# Reading a minibinder's interface, one variant at a time

Our target was a bacterial antioxidant protein of the AhpC/TSA family.

Target sequence: MTIQVNQEAIDFTLKDQNKEDIKLSELKGKKVIISWHPLAYTPVCTDQMRSLERNYDRIQEKGDTVVIGISVDPFPAKAKWADILDLKDIKIVSDFFPYAEVTKAYGLFNEENGASKRANVIIDEEGKVQWVKVYGGSELPDVEEVIDNL

Starting binder sequence: GELEGLKEFAKKINKKIGLDEDANLSYEDLEILKYGVLTIVEKELGLVYYKFEKLEEYLEKTMEEFFKNEELREKILERLANVYKKYR

This is the structural model for those sequences.
């Protein structure tokens, strides 16, 4: 079952593109956007991450917010991808090992293709899910929708 | 067109970082390079994608700015060559 509004967010610890640990429970006091995409390097996934990065300052205007892009790709692929795209403000993390563990826990794993669904999840300052939307595989999420639900 | 221009740009990167001229020229390699180029062009020119524009048209116009402007291309070459050298 996909994670639901008002559910406690499921904790994880994953490394970002700078090899820094991101532990979700340590982010209480801030809002968190967790943006799932199926696979790095593909066009819609790339535009999804770029749209969040371009709008990082607008997101911060709504409150201190951590933005996390997550997929099942291995860390080296995520790190190179983030660096090519100059993704400095958002955090890019890998859910590769144990394979898709976080993605499965959130109910966002697609068993048919072995990758995540596309989704945006907003977690409030107390660690509860504030908003969830799952998108079609070819659907570019509208960053305005995310900002409007912060 | 765009593909040939990206291929020529990739060859410049290869030469700059000491790779064979024909390295990393697959379709997938050039597509990743394209997105790296697009990101820098957007930042340098202040271009913003709007939800009502067709994505393909926006990307095409943005790539035209890259091909039109030699000074911009040289700046992008320097920045991307450094990234590619880090991960080669």

Every structure here, and the effect of every substitution, was predicted by computer rather than measured.

## Helix 2 and the tip of helix 4

We began with I40L, in the binder's helix 2, where Ile40 had no lasting contact with the target. This variant was predicted to enhance affinity and became the incumbent, the design to build on and to beat. Leu40 rested against the target's Asp86, and the binder's Ile32 picked up the target's Trp81. Leucine branches farther from the backbone and favors helices, which may have improved the fit.

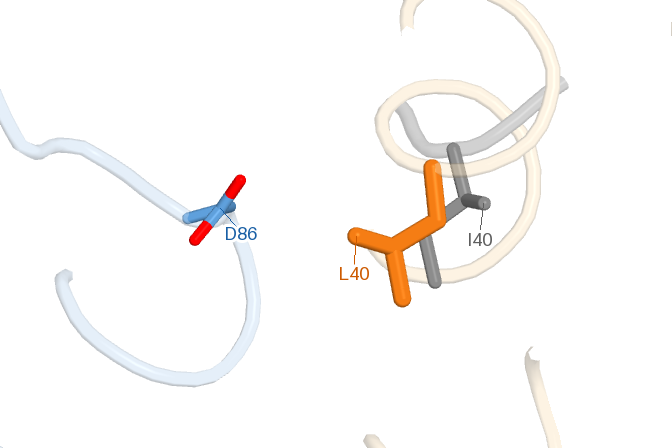
Here is I40L beside the target's Asp86, with the old side chain gray, the new one orange and the target blue. The close-ups each come from a single predicted structure, whose polar contacts are dashed; the text counts only contacts that most of the models share.

Next came Y35I. The binder's Tyr35 lay across the target's Thr46, Asp47 and Arg50. When isoleucine was introduced, the modelled complex was far weaker. The binder could no longer be placed reliably, perhaps because a short, branched side chain could not cover the surface that the ring had spanned.

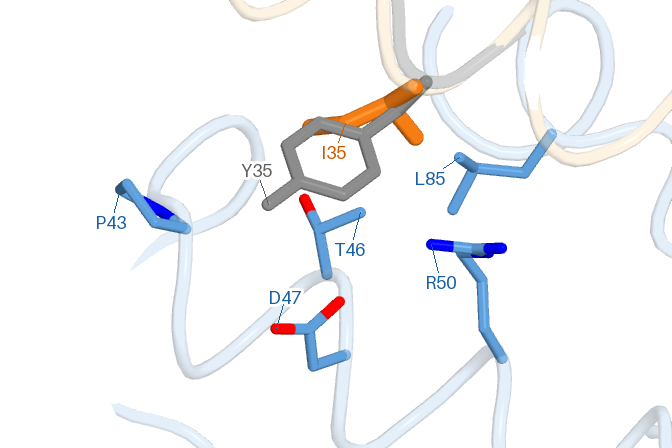
This is Y35I among the target's Pro43, Thr46, Asp47, Arg50 and Leu85.

Y87E took us to helix 4, where the binder's Tyr87 leaned on the target's Ala79, Lys80 and Asp83, hydrogen-bonding to Asp83 and the Ala79 backbone. With glutamate there, the binder's predicted hold loosened sharply. No trustworthy arrangement emerged, but the likely cost was a lost ring and a negative charge brought close to an aspartate.

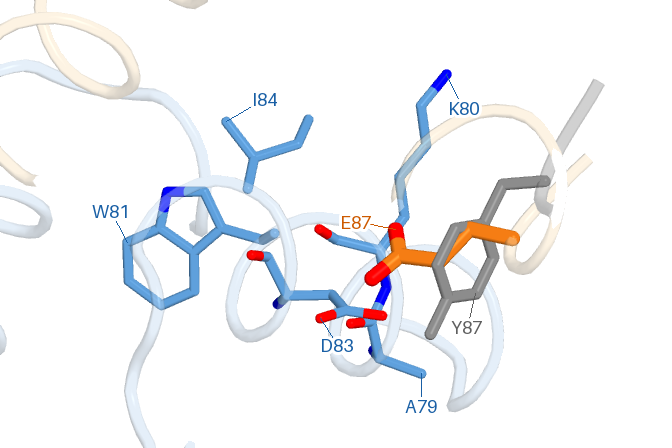
Y87E is overlaid on the earlier design, by the target's Ala79, Lys80 and Asp83.

Back in helix 2, I32V shortened a side chain that touched the target's Trp81, Ile84 and Leu85. Should that substitution be made, the prediction ran, recognition would deteriorate. Val32 met the target's Tyr41 and Ile84, and the binder's Lys51 gained contact with the target's Glu144. Valine probably filled the hydrophobic patch less completely.

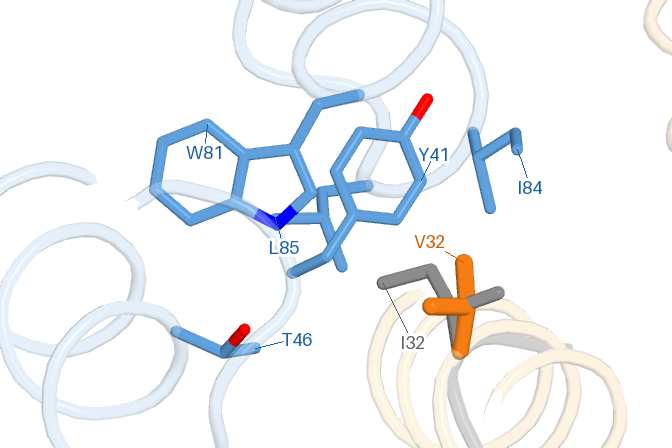
Around I32V you see the target's Tyr41, Trp81, Ile84 and Leu85.

## Around the target's Asp83 and Asp86

V83I added a carbon to the binder's Val83, which sat against the target's Asp83 and Ile84. The model suggested that this left affinity lower than before. Ile83 kept both neighbors, but the binder's Leu40 lost the target's Asp86, and salt bridges from the binder's Lys43 and Arg79 to the target's Glu53 and Asp83, respectively, disappeared. The extra bulk may have nudged the surfaces apart.

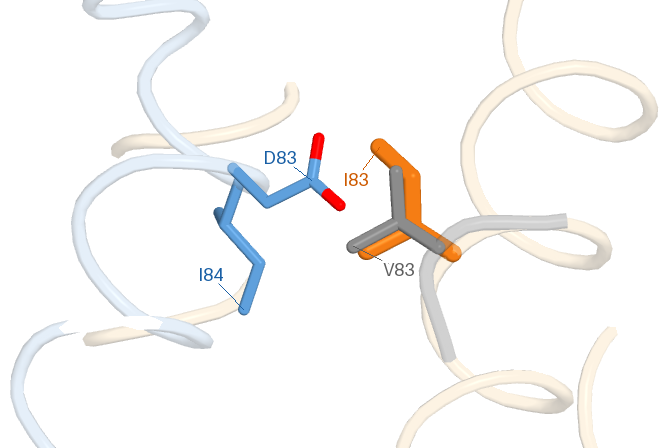
V83I appears with the target's Asp83 and Ile84.

One turn away was R79W. The binder's Arg79 formed salt bridges with the target's Asp83 and Asp86 and a hydrogen bond to the Asp83 backbone. This variant was predicted to lower affinity greatly. Trp79 merely touched the target's Asp86, the binder shifted, and its Thr39, Leu40 and Lys43 each gave up a contact. A large ring was apparently no replacement for positive charge.

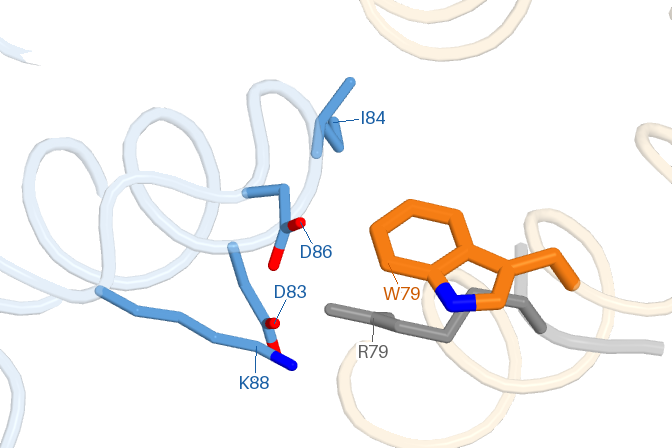
Here R79W is shown with the target's Asp83, Ile84, Asp86 and Lys88.

K43Y approached the same area from helix 2. The binder's Lys43 paired with the target's Glu53 and Asp86 and hydrogen-bonded to the latter's backbone. When tyrosine went in, the computed complex was much weaker, so the I40L design remained the incumbent. There was no dependable structure to inspect, though a neutral ring could not have kept those salt bridges.

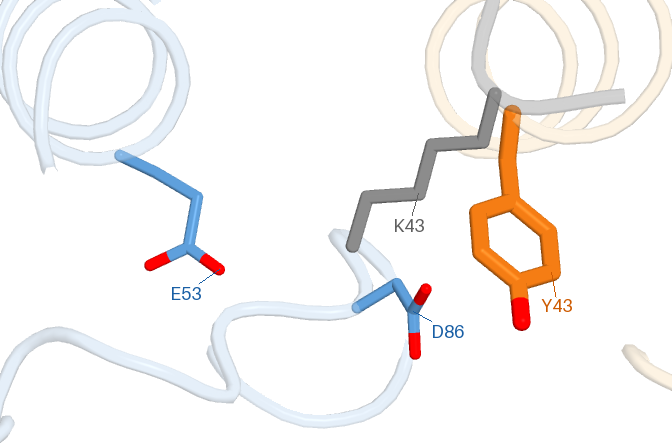
K43Y is overlaid on the earlier design, near the target's Glu53 and Asp86.

## Helix 2 and the loop beyond it

The next variant combined T39S and Y49F. The binder's Thr39 hydrogen-bonded to the target's Arg50 and touched its Leu85, while Tyr49, in the binder's loop, grazed the target's Arg54. With this pair, the predicted hold tightened, and both joined I40L in the incumbent.

Ser39 kept threonine's contacts and added a hydrogen bond to the target's Leu85 backbone, whereas Phe49 only brushed the target's Arg54 and Asn55. Elsewhere on the binder, Glu42 and Phe52 gained contacts while Ile32 and Lys43 lost some. The smaller serine may have brought its hydroxyl closer, but neither substitution was tried alone, so we could not assign the credit.

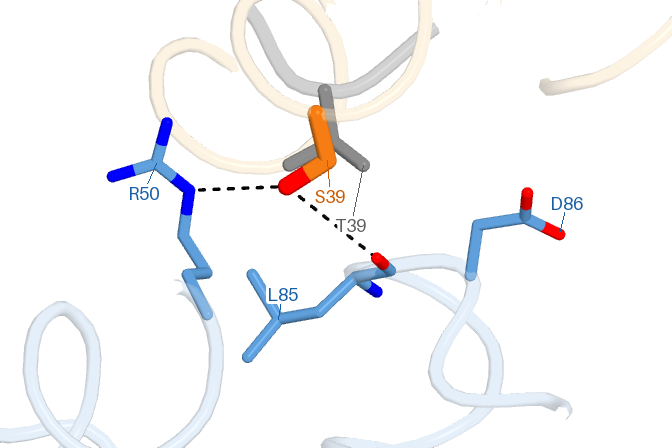
This view shows T39S with the target's Arg50, Leu85 and Asp86.

Then I32V returned, together with K86A in helix 4. The binder's Ile32 now touched the target's Tyr41, Ile84 and Leu85, and the binder's Lys86 paired with the target's Asp83. Should both be changed, recognition was expected to deteriorate severely. No reliable binding geometry was found. Thinner packing and a lost salt bridge may have compounded, although the earlier I32V result came from a different incumbent and could not isolate the effect of K86A.

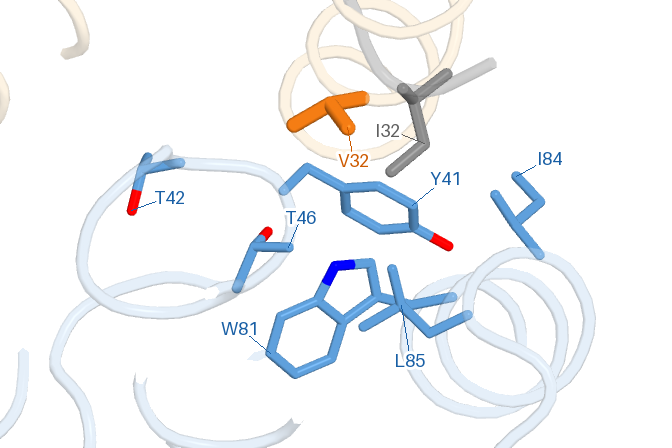
I32V is drawn among the target's Tyr41, Trp81, Ile84 and Leu85.

Y35R revisited the binder's Tyr35, still lying over the target's Thr46, Asp47 and Arg50. The model put affinity far below the incumbent's. The binder moved, Arg35 found no stable partner, and the binder's Glu42 and Phe52 lost contacts. Taken with Y35I, this suggested that the site suited a broad ring better than either a branched hydrocarbon or a long cation.

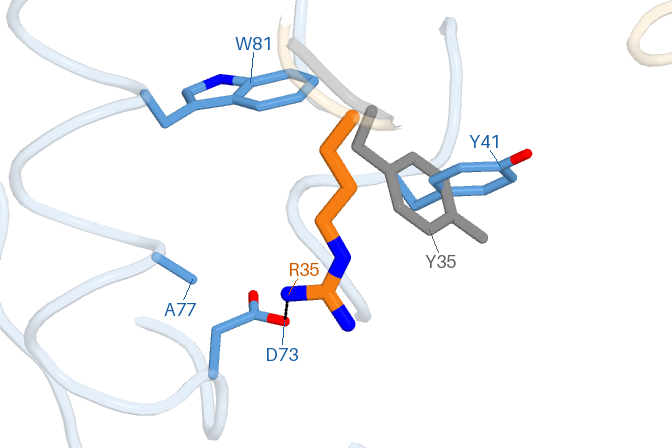
Y35R is shown with the two binders superimposed, alongside the target's Tyr41, Asp73, Ala77 and Trp81.

L47I and Y50R both fell in the binder's loop, where Leu47 skimmed the target's Arg54 and Tyr50 rested on the target's Glu144. The pair was predicted to lower affinity and was not kept. Ile47 stayed just as marginal, the new arginine lay against the target's Arg58, and the binder's Glu42 and Phe52 again lost contacts. Repulsion between the arginines was a plausible cause, though L47I could also have contributed.

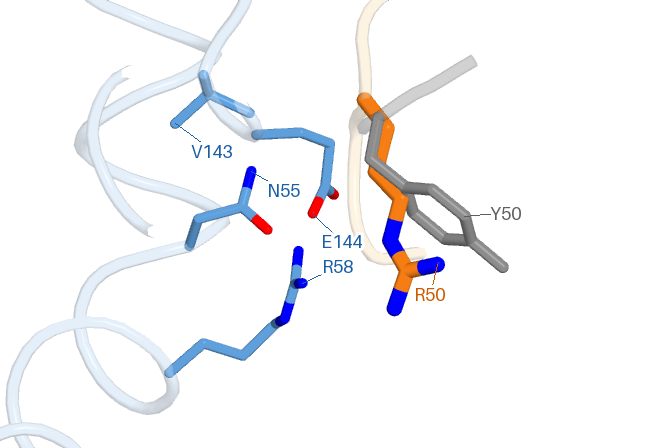
Here is Y50R with the target's Asn55, Arg58, Val143 and Glu144.

## Where helices 2 and 4 meet the target

R79D reversed a charge. In this incumbent, the binder's Arg79 paired with the target's Asp86 but also sat near the target's Lys88, so you could have argued either way. When aspartate was introduced, the predicted complex was far weaker. The binder had no convincing placement. As with tryptophan, losing the salt bridge probably mattered, and the nearby lysine apparently offered too little in return.

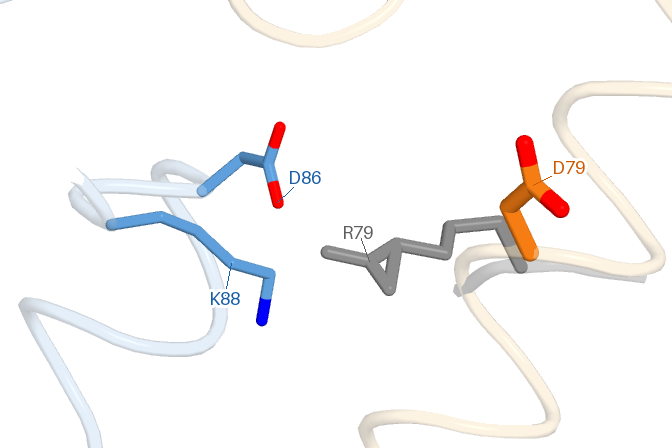
R79D is overlaid on the earlier design, beside the target's Asp86 and Lys88.

G36P and Y87D came together. The binder's Gly36 lightly touched the target's Ile84 and Leu85, while the binder's Tyr87 still engaged the target's Ala79, Lys80 and Asp83. With these two, the computed hold loosened drastically. The structure was too uncertain to read. Proline can disrupt a helix, and aspartate repeated the ring-for-acid exchange of Y87E, so either might have been enough.

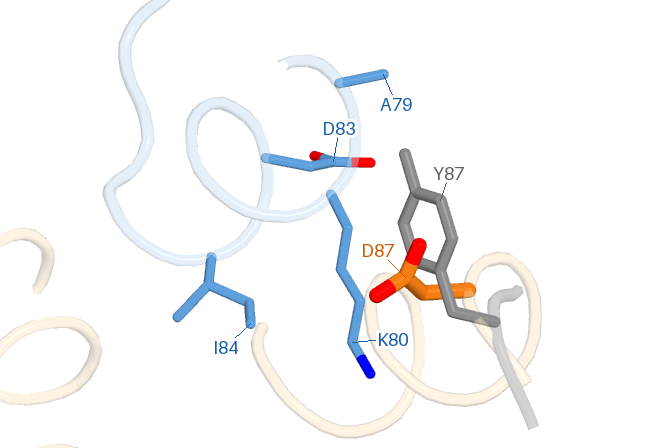
Y87D is overlaid on the earlier design, with the target's Ala79, Lys80, Asp83 and Ile84.

## Helix 3, the amino terminus and helix 2

L59K brought us to helix 3, where the binder's Leu59 only just reached the target's Arg50. Should lysine take its place, the prediction said, recognition would improve, and this variant became the incumbent. Lys59 formed a salt bridge with the target's Asp47, which presumably outweighed its closeness to the target's Arg50. The binder's Tyr35, Ser39 and Lys43 also gained contacts with the target's Pro43, Arg54 and Glu53, respectively, while the binder's Phe52 lost some.

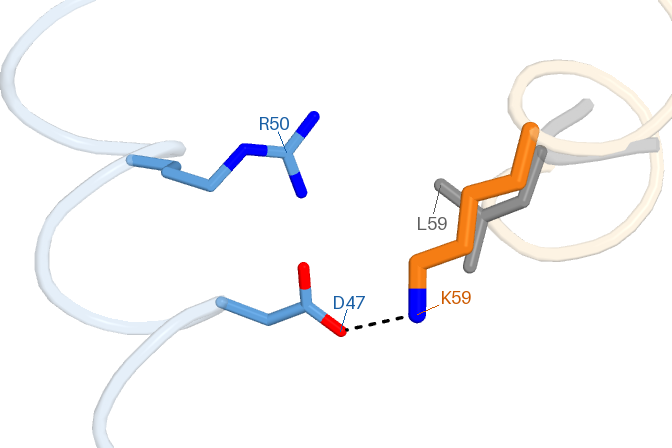
You see L59K here with the target's Asp47 and Arg50.

G1D changed the binder's first residue, a glycine with no persistent target contact. The model suggested that affinity stayed about where it was, and the incumbent stood. Asp1 found no regular partner either, probably because it lay away from the interface.

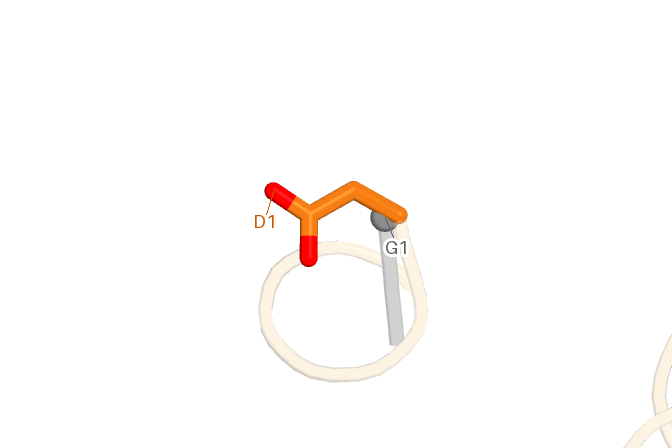
G1D appears with no target residue near enough to draw.

I32D put a charge where the binder's Ile32 touched the target's Tyr41 and Ile84. The variant was predicted to lower affinity and was set aside. Asp32 kept only the tyrosine contact, and the binder's Tyr35 and Lys43 lost some packing, although its Phe52 regained the target's Asp142. Like valine, aspartate seemed to supply too little hydrophobic surface.

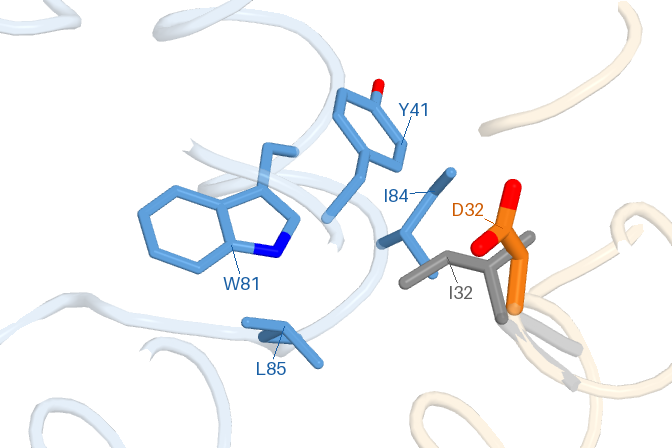
I32D is shown among the target's Tyr41, Trp81, Ile84 and Leu85.

## The interface as a whole

The best design therefore carried T39S, I40L, Y49F and L59K. It ranked far above the start in predicted binding, with a confidently modelled interface.

Final binder sequence: GELEGLKEFAKKINKKIGLDEDANLSYEDLEILKYGVLSLVEKELGLVFYKFEKLEEYKEKTMEEFFKNEELREKILERLANVYKKYR

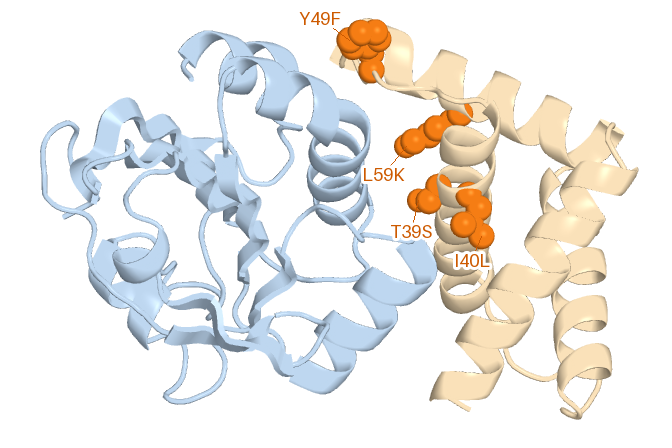
The whole final complex shows the target in pale blue, the binder in pale orange and the substituted side chains as orange spheres.

So what did this target want? The predictions favored an interface carried by the binder's helices 2 and 4. They preferred tyrosine at binder position 35, over the target's Thr46, Asp47 and Arg50, and at position 87, against its Ala79, Lys80 and Asp83. They also favored positive side chains facing the target's acids: the binder's Lys43 toward Glu53 and Asp86, Arg79 toward Asp86, Lys59 toward Asp47 and, less certainly, Lys86 toward Asp83.

Along the target's Ile84, Leu85 and Asp86, shape seemed to matter. The preferred binder residues were isoleucine at 32, leucine at 40 and the smaller valine at 83, while serine at 39 was supported only together with phenylalanine at 49. The predictions argued against replacing the binder's Tyr35 or Tyr87, removing its salt-bridging positive charges, shrinking position 32 or enlarging position 83. From paired substitutions alone, they also cautioned against proline within helix 2 and a positive charge beside the target's Arg58.